# Mutating a minibinder against carboxymethylenebutenolidase

How can a small protein fit a surface where oily methionines and phenylalanines lie beside charged loops and exposed backbone? Covering the oily groups pays, but any polar group stripped of water needs a new partner. That is the problem this site on an Actinomycetes carboxymethylenebutenolidase sets for a 69-residue minibinder.

Target sequence: MQQTSIDIPAADGPADGYFVKPDGPGPYPGILIFMDGFGVRPRLREMADRIAERGYAVLLPNLLYRDQRSPLVDPAELADPEKRGAAFGRLMPMMQNLTAPRLVADVTAYLDFLAAQEGVAPGPVGAVGYCMGGRNGLIAMSALPDRIKVLGSFHAGRVVTGDEHSPHLGVGAITGEVYFGHADNDASMTPDQIKTLEAALDEAGVTYTSELYEGAPHGYTMSDTAMHHPAGEQRHWAALFDLLDRNF

Starting binder: MLSGLSKGGLNKEIVEDLLEKAQEAIKKIQRQIERMKRNGDTSSAAIKKLYKLIDNLEEKIEFLQHFRR

A model of the two together, with the target as the first chain:
């Protein structure tokens, strides 16, 4: 596999990140990973590698490049719930700084960068998002429906909010397919909020699957935290690769 | 106030209680917004302020839930 640390010319300056694709000549379909709040780190690069091994060219940008280059966290901060919560609190202002207009401008640049890489297939890409990346992937797909044709959104939070710009209100623009693997007992994506999201997707005629991962807490895919739920992670891989296989 | 929650002061019972209280506060604000909408007020500065309070509470919920495990 070809693995590269890269800088992407994004809307407000260079965004650091990770690019990985198989060794062959391609062309390979492009996949954009929307990171969780803890950012580009060994675990997310490992997940990018696993997707690339299935025949994809994968881009994992640091969405928070305006504030800090990767890594955003020390591995020791993730192992302990108290330290992990404190690290999340430190990163929250950076996540708030990434407004929807900034995100869409950045994603446009990430997609342009990905399309320019050797061995990347032309046409719309797939996306996968984790935690805040699940919400950000949905925002990006809603704003760029001709560039992102499929999204896997896993343990996403704040997809339905009280805000007038809540992500679920924008899903009418989506033309592709979305899979949601919701965490169980997620305080940032409650059963009522899931129903609200599903109602918006139904009204818009979006092709989607929405599943509750019973027993899997918020962050269930992240093997470098105590939130990790191995069965939920495995279910997510099965769902993600099935989703990508039927769209590429 | 929330900065004091970053180290040594939280157990799981306190975190769950704070999450419940924040969720209850959001429900109360949502009911207030629905009352105002029934009275024909759907775009006033007061309603926008209430949505902002909900958004702030939702951010606090997202922060707190990372202390649960």
């Amino acid at each position: 596999m070809q693995q590269t640390s890269i800088d992407i010319p994004a809307a407000d300056g260079p965004a650091d990140g990770y690019f990985v694709k198989p060794d062959g000549p391609g062309p390979y379909p492009g996949i954009l990973i929307f990171m969780d709040g803890f950012g580009v780190r060994p675990r997310l690069r490992e997940m990018a590698d696993r997707i690339a091994e299935r025949g994809y060219a994968v881009l994992l940008p640091n969405l928070l490049y305006r504030d800090q280059r990767s890594p955003l966290v020390d591995p020791a901060e993730l192992a302990d719930p108290e330290k992990r919560g404190a690290a999340f609190g430190r990163l929250m202002p950076m996540m708030q700084n990434l407004t929807a207009p900034r995100l869409v401008a950045d994603v446009t640049a990430y997609l342009d960068f990905l399309a320019a890489q050797e061995g990347v297939a032309p046409g719309p890409v797939g996306a996968v998002g984790y935690c805040m990346g699940g919400r950000n992937g949905l925002i990006a797909m809603s704003a760029l429906p001709d560039r992102i044709k499929v999204l896997g959104s896993f343990h996403a939070g704040r997809v339905v909010t009280g805000d007038e710009h809540s992500p679920h209100l924008g899903v009418g623009a989506i033309t592709g397919e979305v899979y949601f693997g919701h965490a169980d007992n997620d305080a940032s994506m409650t059963p009522d909020q899931i129903k609200t999201l599903e109602a918006a997707l139904d009204e818009a005629g979006v092709t989607y699957t929405s599943e509750l991962y019973e027993g899997a807490p918020h962050g269930y895919t992240m093997s470098d935290t105590a939130m990790h739920h191995p069965a939920g992670e495995q279910r997510h891989w099965a769902a993600l690769f099935d989703l990508l296989d039927r769209n590429f | 106030m929330l900065s004091g929650l970053s180290k040594g002061g939280l157990n799981k019972e306190i975190v769950e209680d704070l999450l419940e209280k924040a969720q209850e506060a959001i429900k109360k604000i949502q009911r207030q917004i629905e009352r105002m909408k029934r009275n024909g007020d759907t775009s006033s500065a007061a309603i926008k302020k209430l949505y902002k309070l909900i958004d702030n509470l939702e951010e606090k919920i997202e922060f707190l839930q990372h202390f649960r495990r």

Nothing here is measured: structures and outcomes alike come from a predictive model. Each round mutates the current lead, the best binder so far, and is compared with it. F38 and all residues numbered above 69 belong to the target; the others we discuss are the binder's.

1. Is G9N, at a loop glycine that only grazes target E82, likely to reinforce the interaction? Yes, predicted binding improves, and this becomes the current lead. N9 rests against P81 and E82 and hydrogen-bonds to E82, while binder S6 gains a backbone hydrogen bond with A86. The amide probably helps fasten the loop.

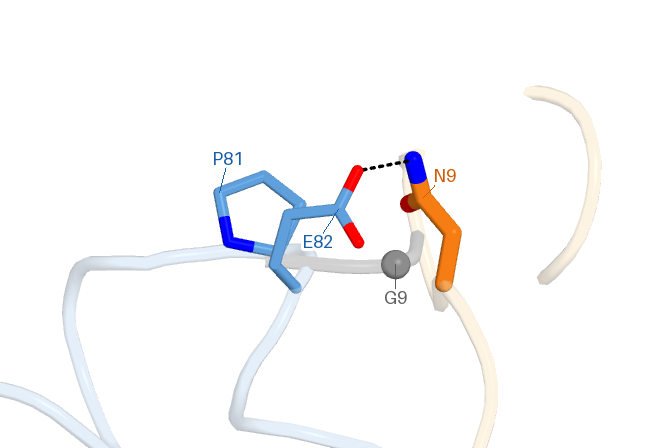
G9N beside target P81 and E82, with the old binder overlaid on the new pose, the old residue gray, the new orange and the target blue. In every panel, a dashed line is a polar contact in that particular model; some don't hold up in repeat predictions, and the text doesn't count them.

2. How would you characterise F67H, which replaces a helix 2 ring lying against target F38 and R84? Predicted binding is greatly impaired. H67 meets G85 instead, and the binder shifts, losing its loop anchors: S6 to target A86, and N9 and L10 to target P81. A polar imidazole seems a poor substitute for phenyl here.

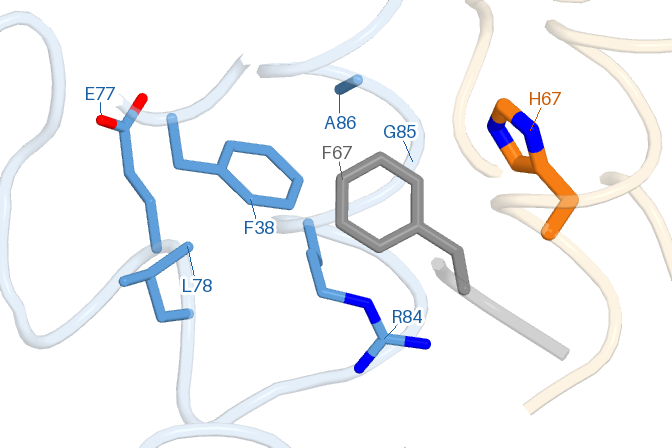
F67H with target F38, R84 and G85.

3. Should G8Q, at a loop glycine brushing target P81, E82 and G85, bind worse than the current lead? Yes, it is expected to. Q8 finds no lasting partner, and binder D55 comes near the like-charged D163. Perhaps the loop needs glycine's backbone freedom.

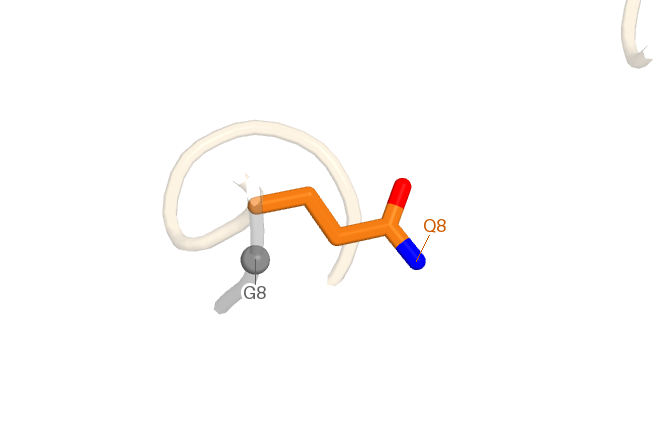
G8Q, with the old binder overlaid on the new pose.

4. Are G8A, Q65H and R69E together likely to strengthen binding? G8 skims the target; Q65 in helix 2 hydrogen-bonds to D186, A187 and S188; terminal R69 bonds through its backbone to R84 and touches P217, A226 and M227. The prediction is far worse, and the model cannot place the binder reliably. Disturbing those polar contacts may contribute, but no mutation can be singled out.

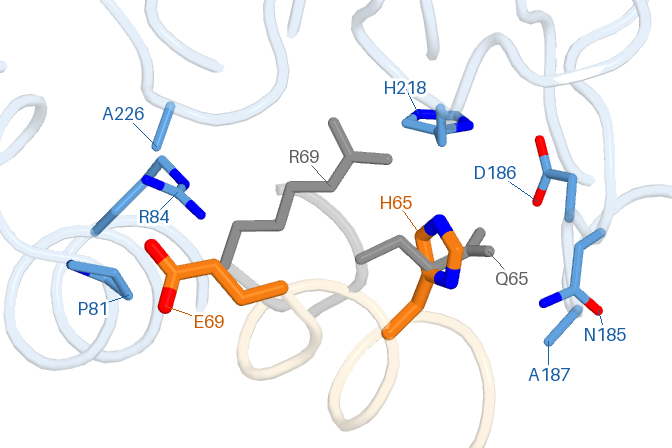
Q65H and R69E with target R84, D186, A187, H218 and A226.

5. What is the effect of L2A, at a loop leucine with no stable hold on the target? Modelled binding weakens. A2 has no hold either, yet the binder moves and the loop anchors go. Direct contacts do not explain this.

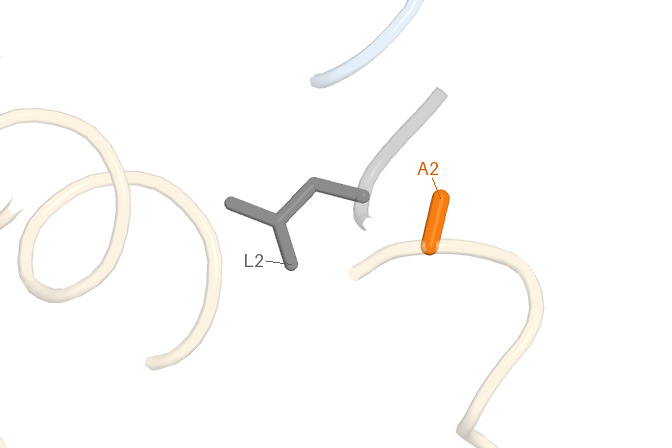
L2A in close-up.

6. In choosing what to keep, should we expect weaker binding from L5N, at a loop leucine just reaching target G85? Yes, it is predicted to trail the current lead. N5 makes no persistent contact, the pose changes and the loop anchors are lost. Leucine's nonpolar bulk may help seat the loop.

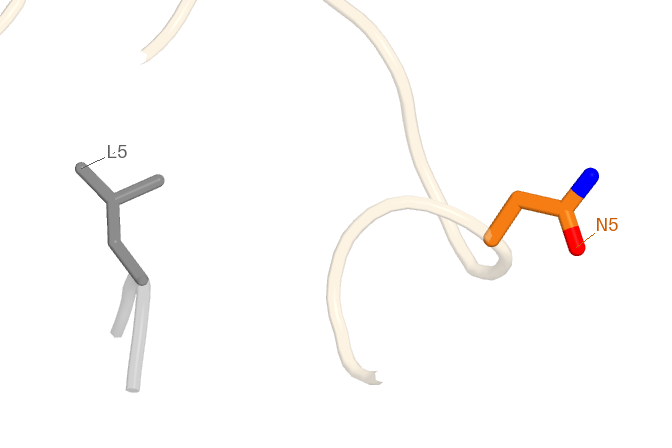
L5N, with the old binder overlaid on the new pose.

7. Is F67W, enlarging the helix 2 ring against target F38 and R84, likely to reinforce the interface? No, it is predicted to undermine it severely. W67 lies on E82, G85 and A86 in a shifted pose without the loop anchors. Taken with histidine, this suggests that phenylalanine's particular shape and apolar character matter.

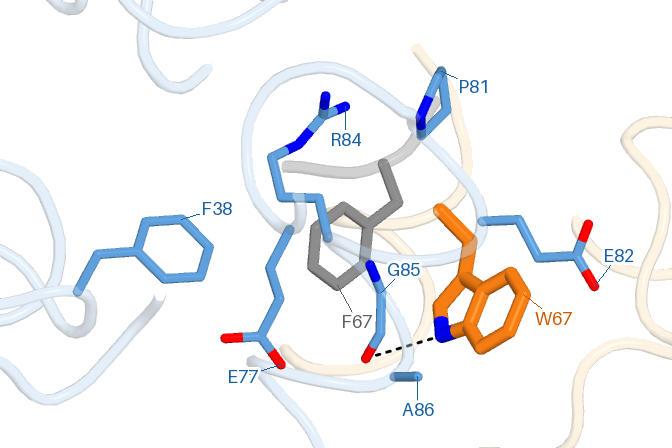
F67W with target F38, E82, R84, G85 and A86.

8. What follows from S6Y, K7Q and F63L? In the loop, S6 bonds to target A86 and K7 grazes G85 and A86; in helix 2, F63 nestles among F38, F88, L91, M92 and M95. Computed binding is about unchanged, so the current lead stays. Y6 keeps the backbone bond and adds F88 and G89, Q7 brushes G85, and L63 retains F88, M92 and M95. Gains and losses may cancel.

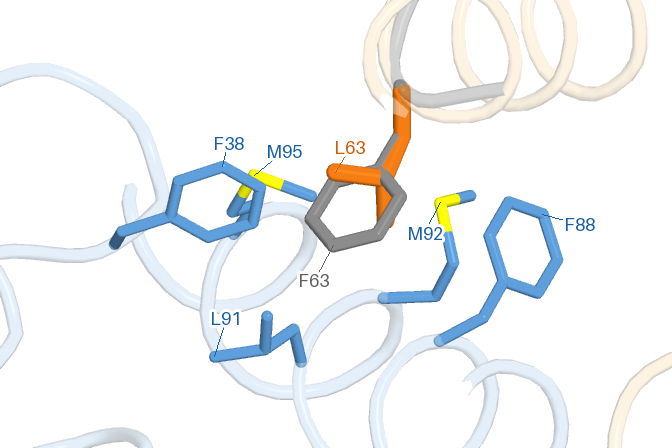
F63L among target F38, F88, L91, M92 and M95.

9. Should E62T bind worse, given that this helix 2 glutamate hydrogen-bonds to the backbone of target G157 and lies against R158, S188 and H218? Yes, the model puts it below the current lead. T62 touches only F88, and the binder shifts off its loop anchors. Threonine probably lacks the reach and charge for this polar recess.

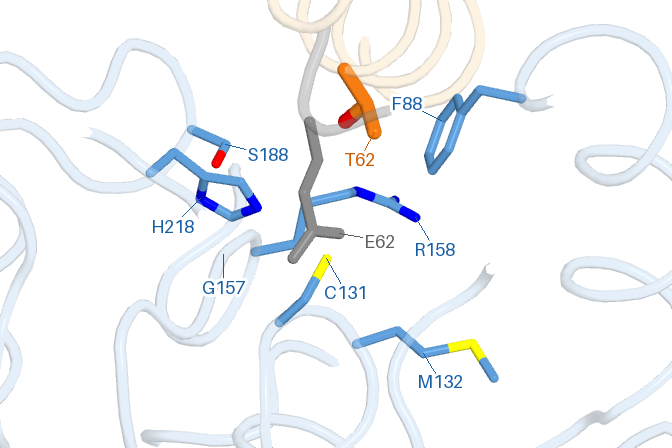
E62T with target F88, G157, R158, S188 and H218.

10. Are L10I, E59A and R69V likely to tighten the interaction? Loop residue L10 bonds backbone to backbone with target P81 and covers R84 and G85; E59 in helix 2 meets M92, Q96 and R158; R69 holds R84, P217, A226 and M227. Predicted binding falls sharply. In an altered pose, I10 only grazes E82, A59 scarcely reaches the old partners, and V69 keeps just M227. Lost packing is a plausible cause, though each mutation's share is unknown.

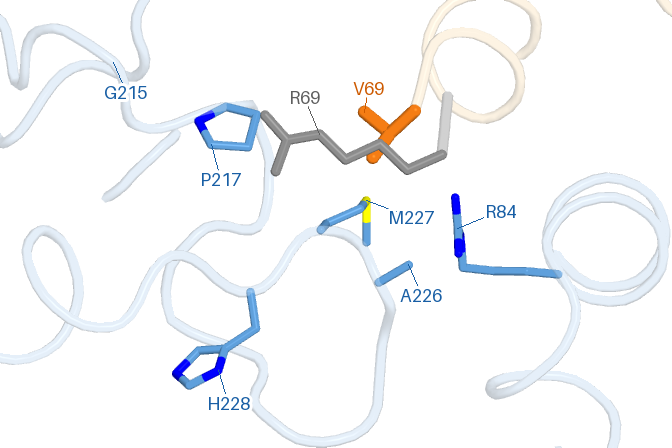
R69V with target R84, P217, A226 and M227.

11. How would you judge G8H, Y51K and L64F, where G8 skims the target and, in helix 2, Y51 rests on G162 and L64 on F88? Binding is predicted to suffer. H8 and K51 merely brush E82 and G162 respectively, F64 has no settled contact, and the binder moves off its loop anchors. Losing glycine may again matter, as may the lost packing.

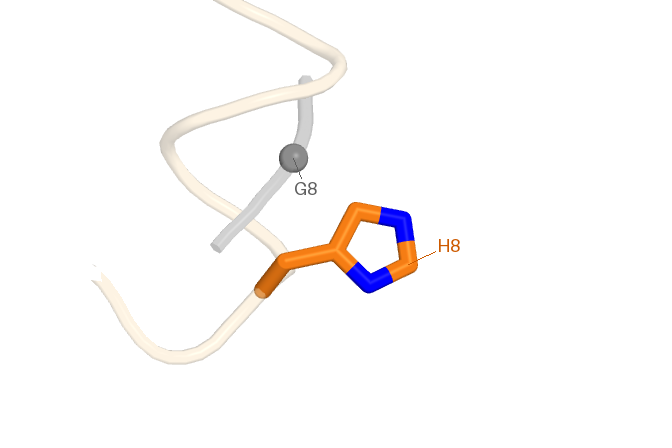
G8H, with the old binder overlaid on the new pose.

12. Should N56D, E58K and F67M, all in helix 2, fall behind the current lead? N56 grazes target Q96, E58 lies against R158, and F67 against F38 and R84. The variant is predicted to fall far behind, with no trustworthy pose. Lysine could repel R158 and methionine lacks the phenyl ring, but neither effect is isolated.

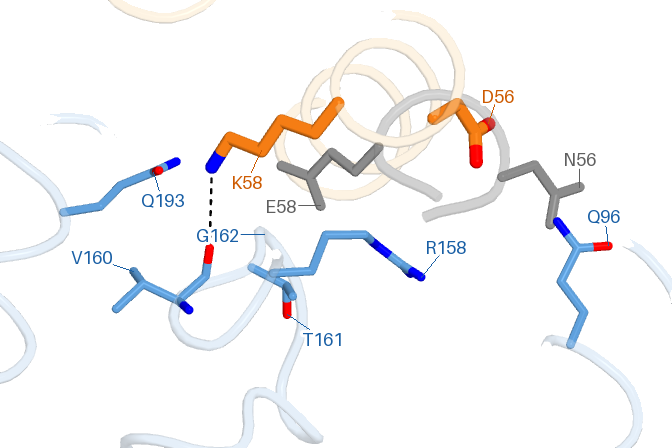
E58K and N56D with target Q96, R158, T161 and G162.

13. Is Y51F, removing the hydroxyl from the helix 2 ring on target G162, likely to reinforce binding? No, it is expected to leave it much as it is, and the current lead stays. F51 still rests on G162, so the hydroxyl appears dispensable.

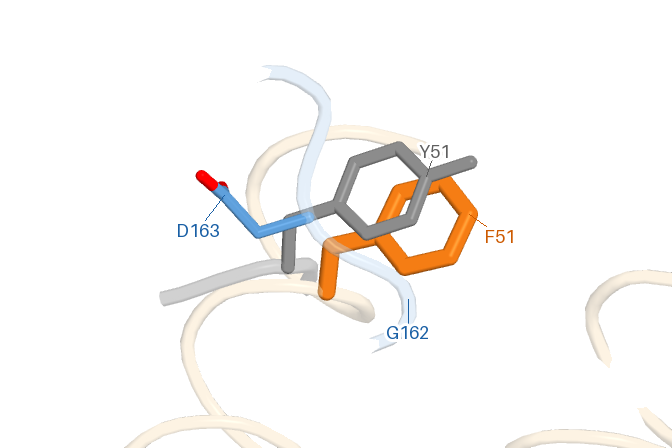
Y51F beside target G162 and D163.

14. What do you make of L2F, D55S and E59L? Loop residue L2 has no regular partner; in helix 2, D55 forms a salt bridge with target R158, and E59 meets M92, Q96 and R158. Predicted binding improves, and all three mutations enter the current lead. F2 remains unengaged, S55 grazes D163, and L59 adds M95 to the old partners. Binder G8 gains a backbone bond with G85, although Q65 loses its bonds to D186 and S188. Leucine plausibly suits the methionines, and serine may ease repulsion near D163, but the credit belongs to the set.

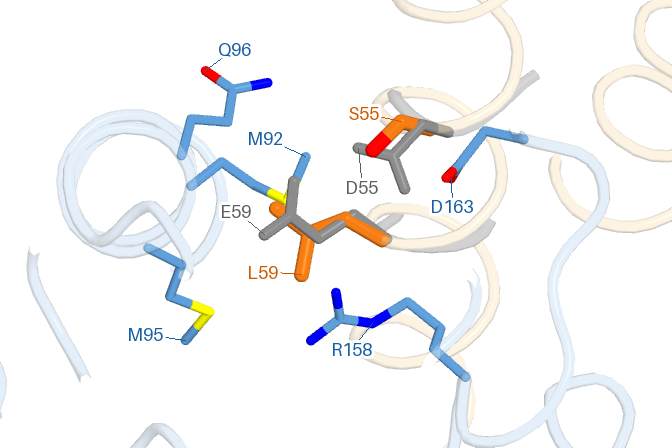
E59L and D55S with target M92, M95, Q96, R158 and D163.

15. Would you expect weaker binding from N9Q, E58N and E62Q? Loop residue N9 touches target E82. In helix 2, E58 meets R158 and T161 and bonds to G162 near acidic D163, while E62 pairs with R158 and bonds to the backbone of M132 and G157. The model does predict weaker binding. The pose shifts: Q9 disengages, N58 bonds to T161's backbone, and Q62 touches F88 and M92 and hydrogen-bonds to R158. As with threonine, losing the carboxylate at 62 may be costly, though here it is not tested alone.

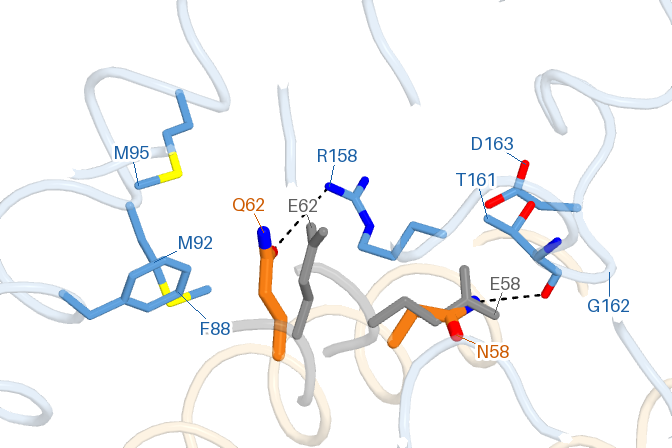
E62Q and E58N with target F88, M92, R158 and T161.

The best design overall comes from round 14 and carries L2F, G9N, D55S and E59L. It is predicted to bind far better than the start, with a confidently modelled interface.

Final binder: MFSGLSKGNLNKEIVEDLLEKAQEAIKKIQRQIERMKRNGDTSSAAIKKLYKLISNLELKIEFLQHFRR

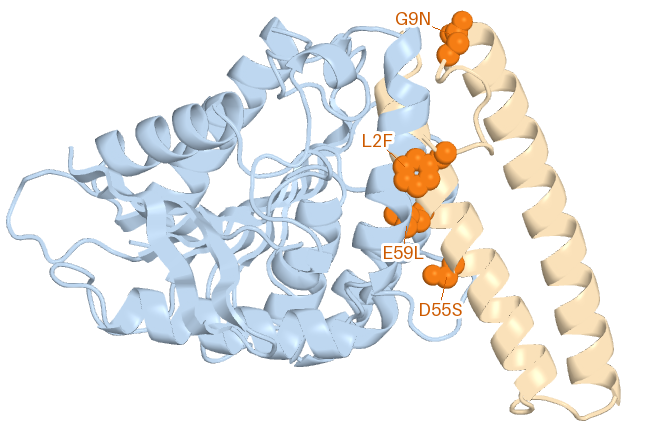
The final complex, with the target pale blue, the binder pale orange and the side chains changed by L2F, G9N, D55S and E59L as orange spheres.

So what does this target want? Along helix 2, the predictions favor nonpolar side chains at binder positions 59, 63 and 64, facing the patch around target F88, M92 and M95, and phenylalanine at 67 against F38 and R84. They favor glutamate at 62, long enough to reach R158 and the backbone of G157. Position 51 accepts tyrosine or phenylalanine. The case for keeping L10, E58, Q65 and R69, like that for L59 and S55, rests on combined mutations.

In the binder's loop, the predictions favor leucine at 5, glycine at 8 and asparagine at 9, with the backbone bonded to target P81 and G85. They argue against shrinking position 2 to alanine, putting histidine or tryptophan at 67, removing the acid at 62 and, less certainly, placing a positive charge beside target R158. Many variants with weaker predicted binding lose the loop's hold even when the mutation lies elsewhere, so judge each mutation by the whole interface.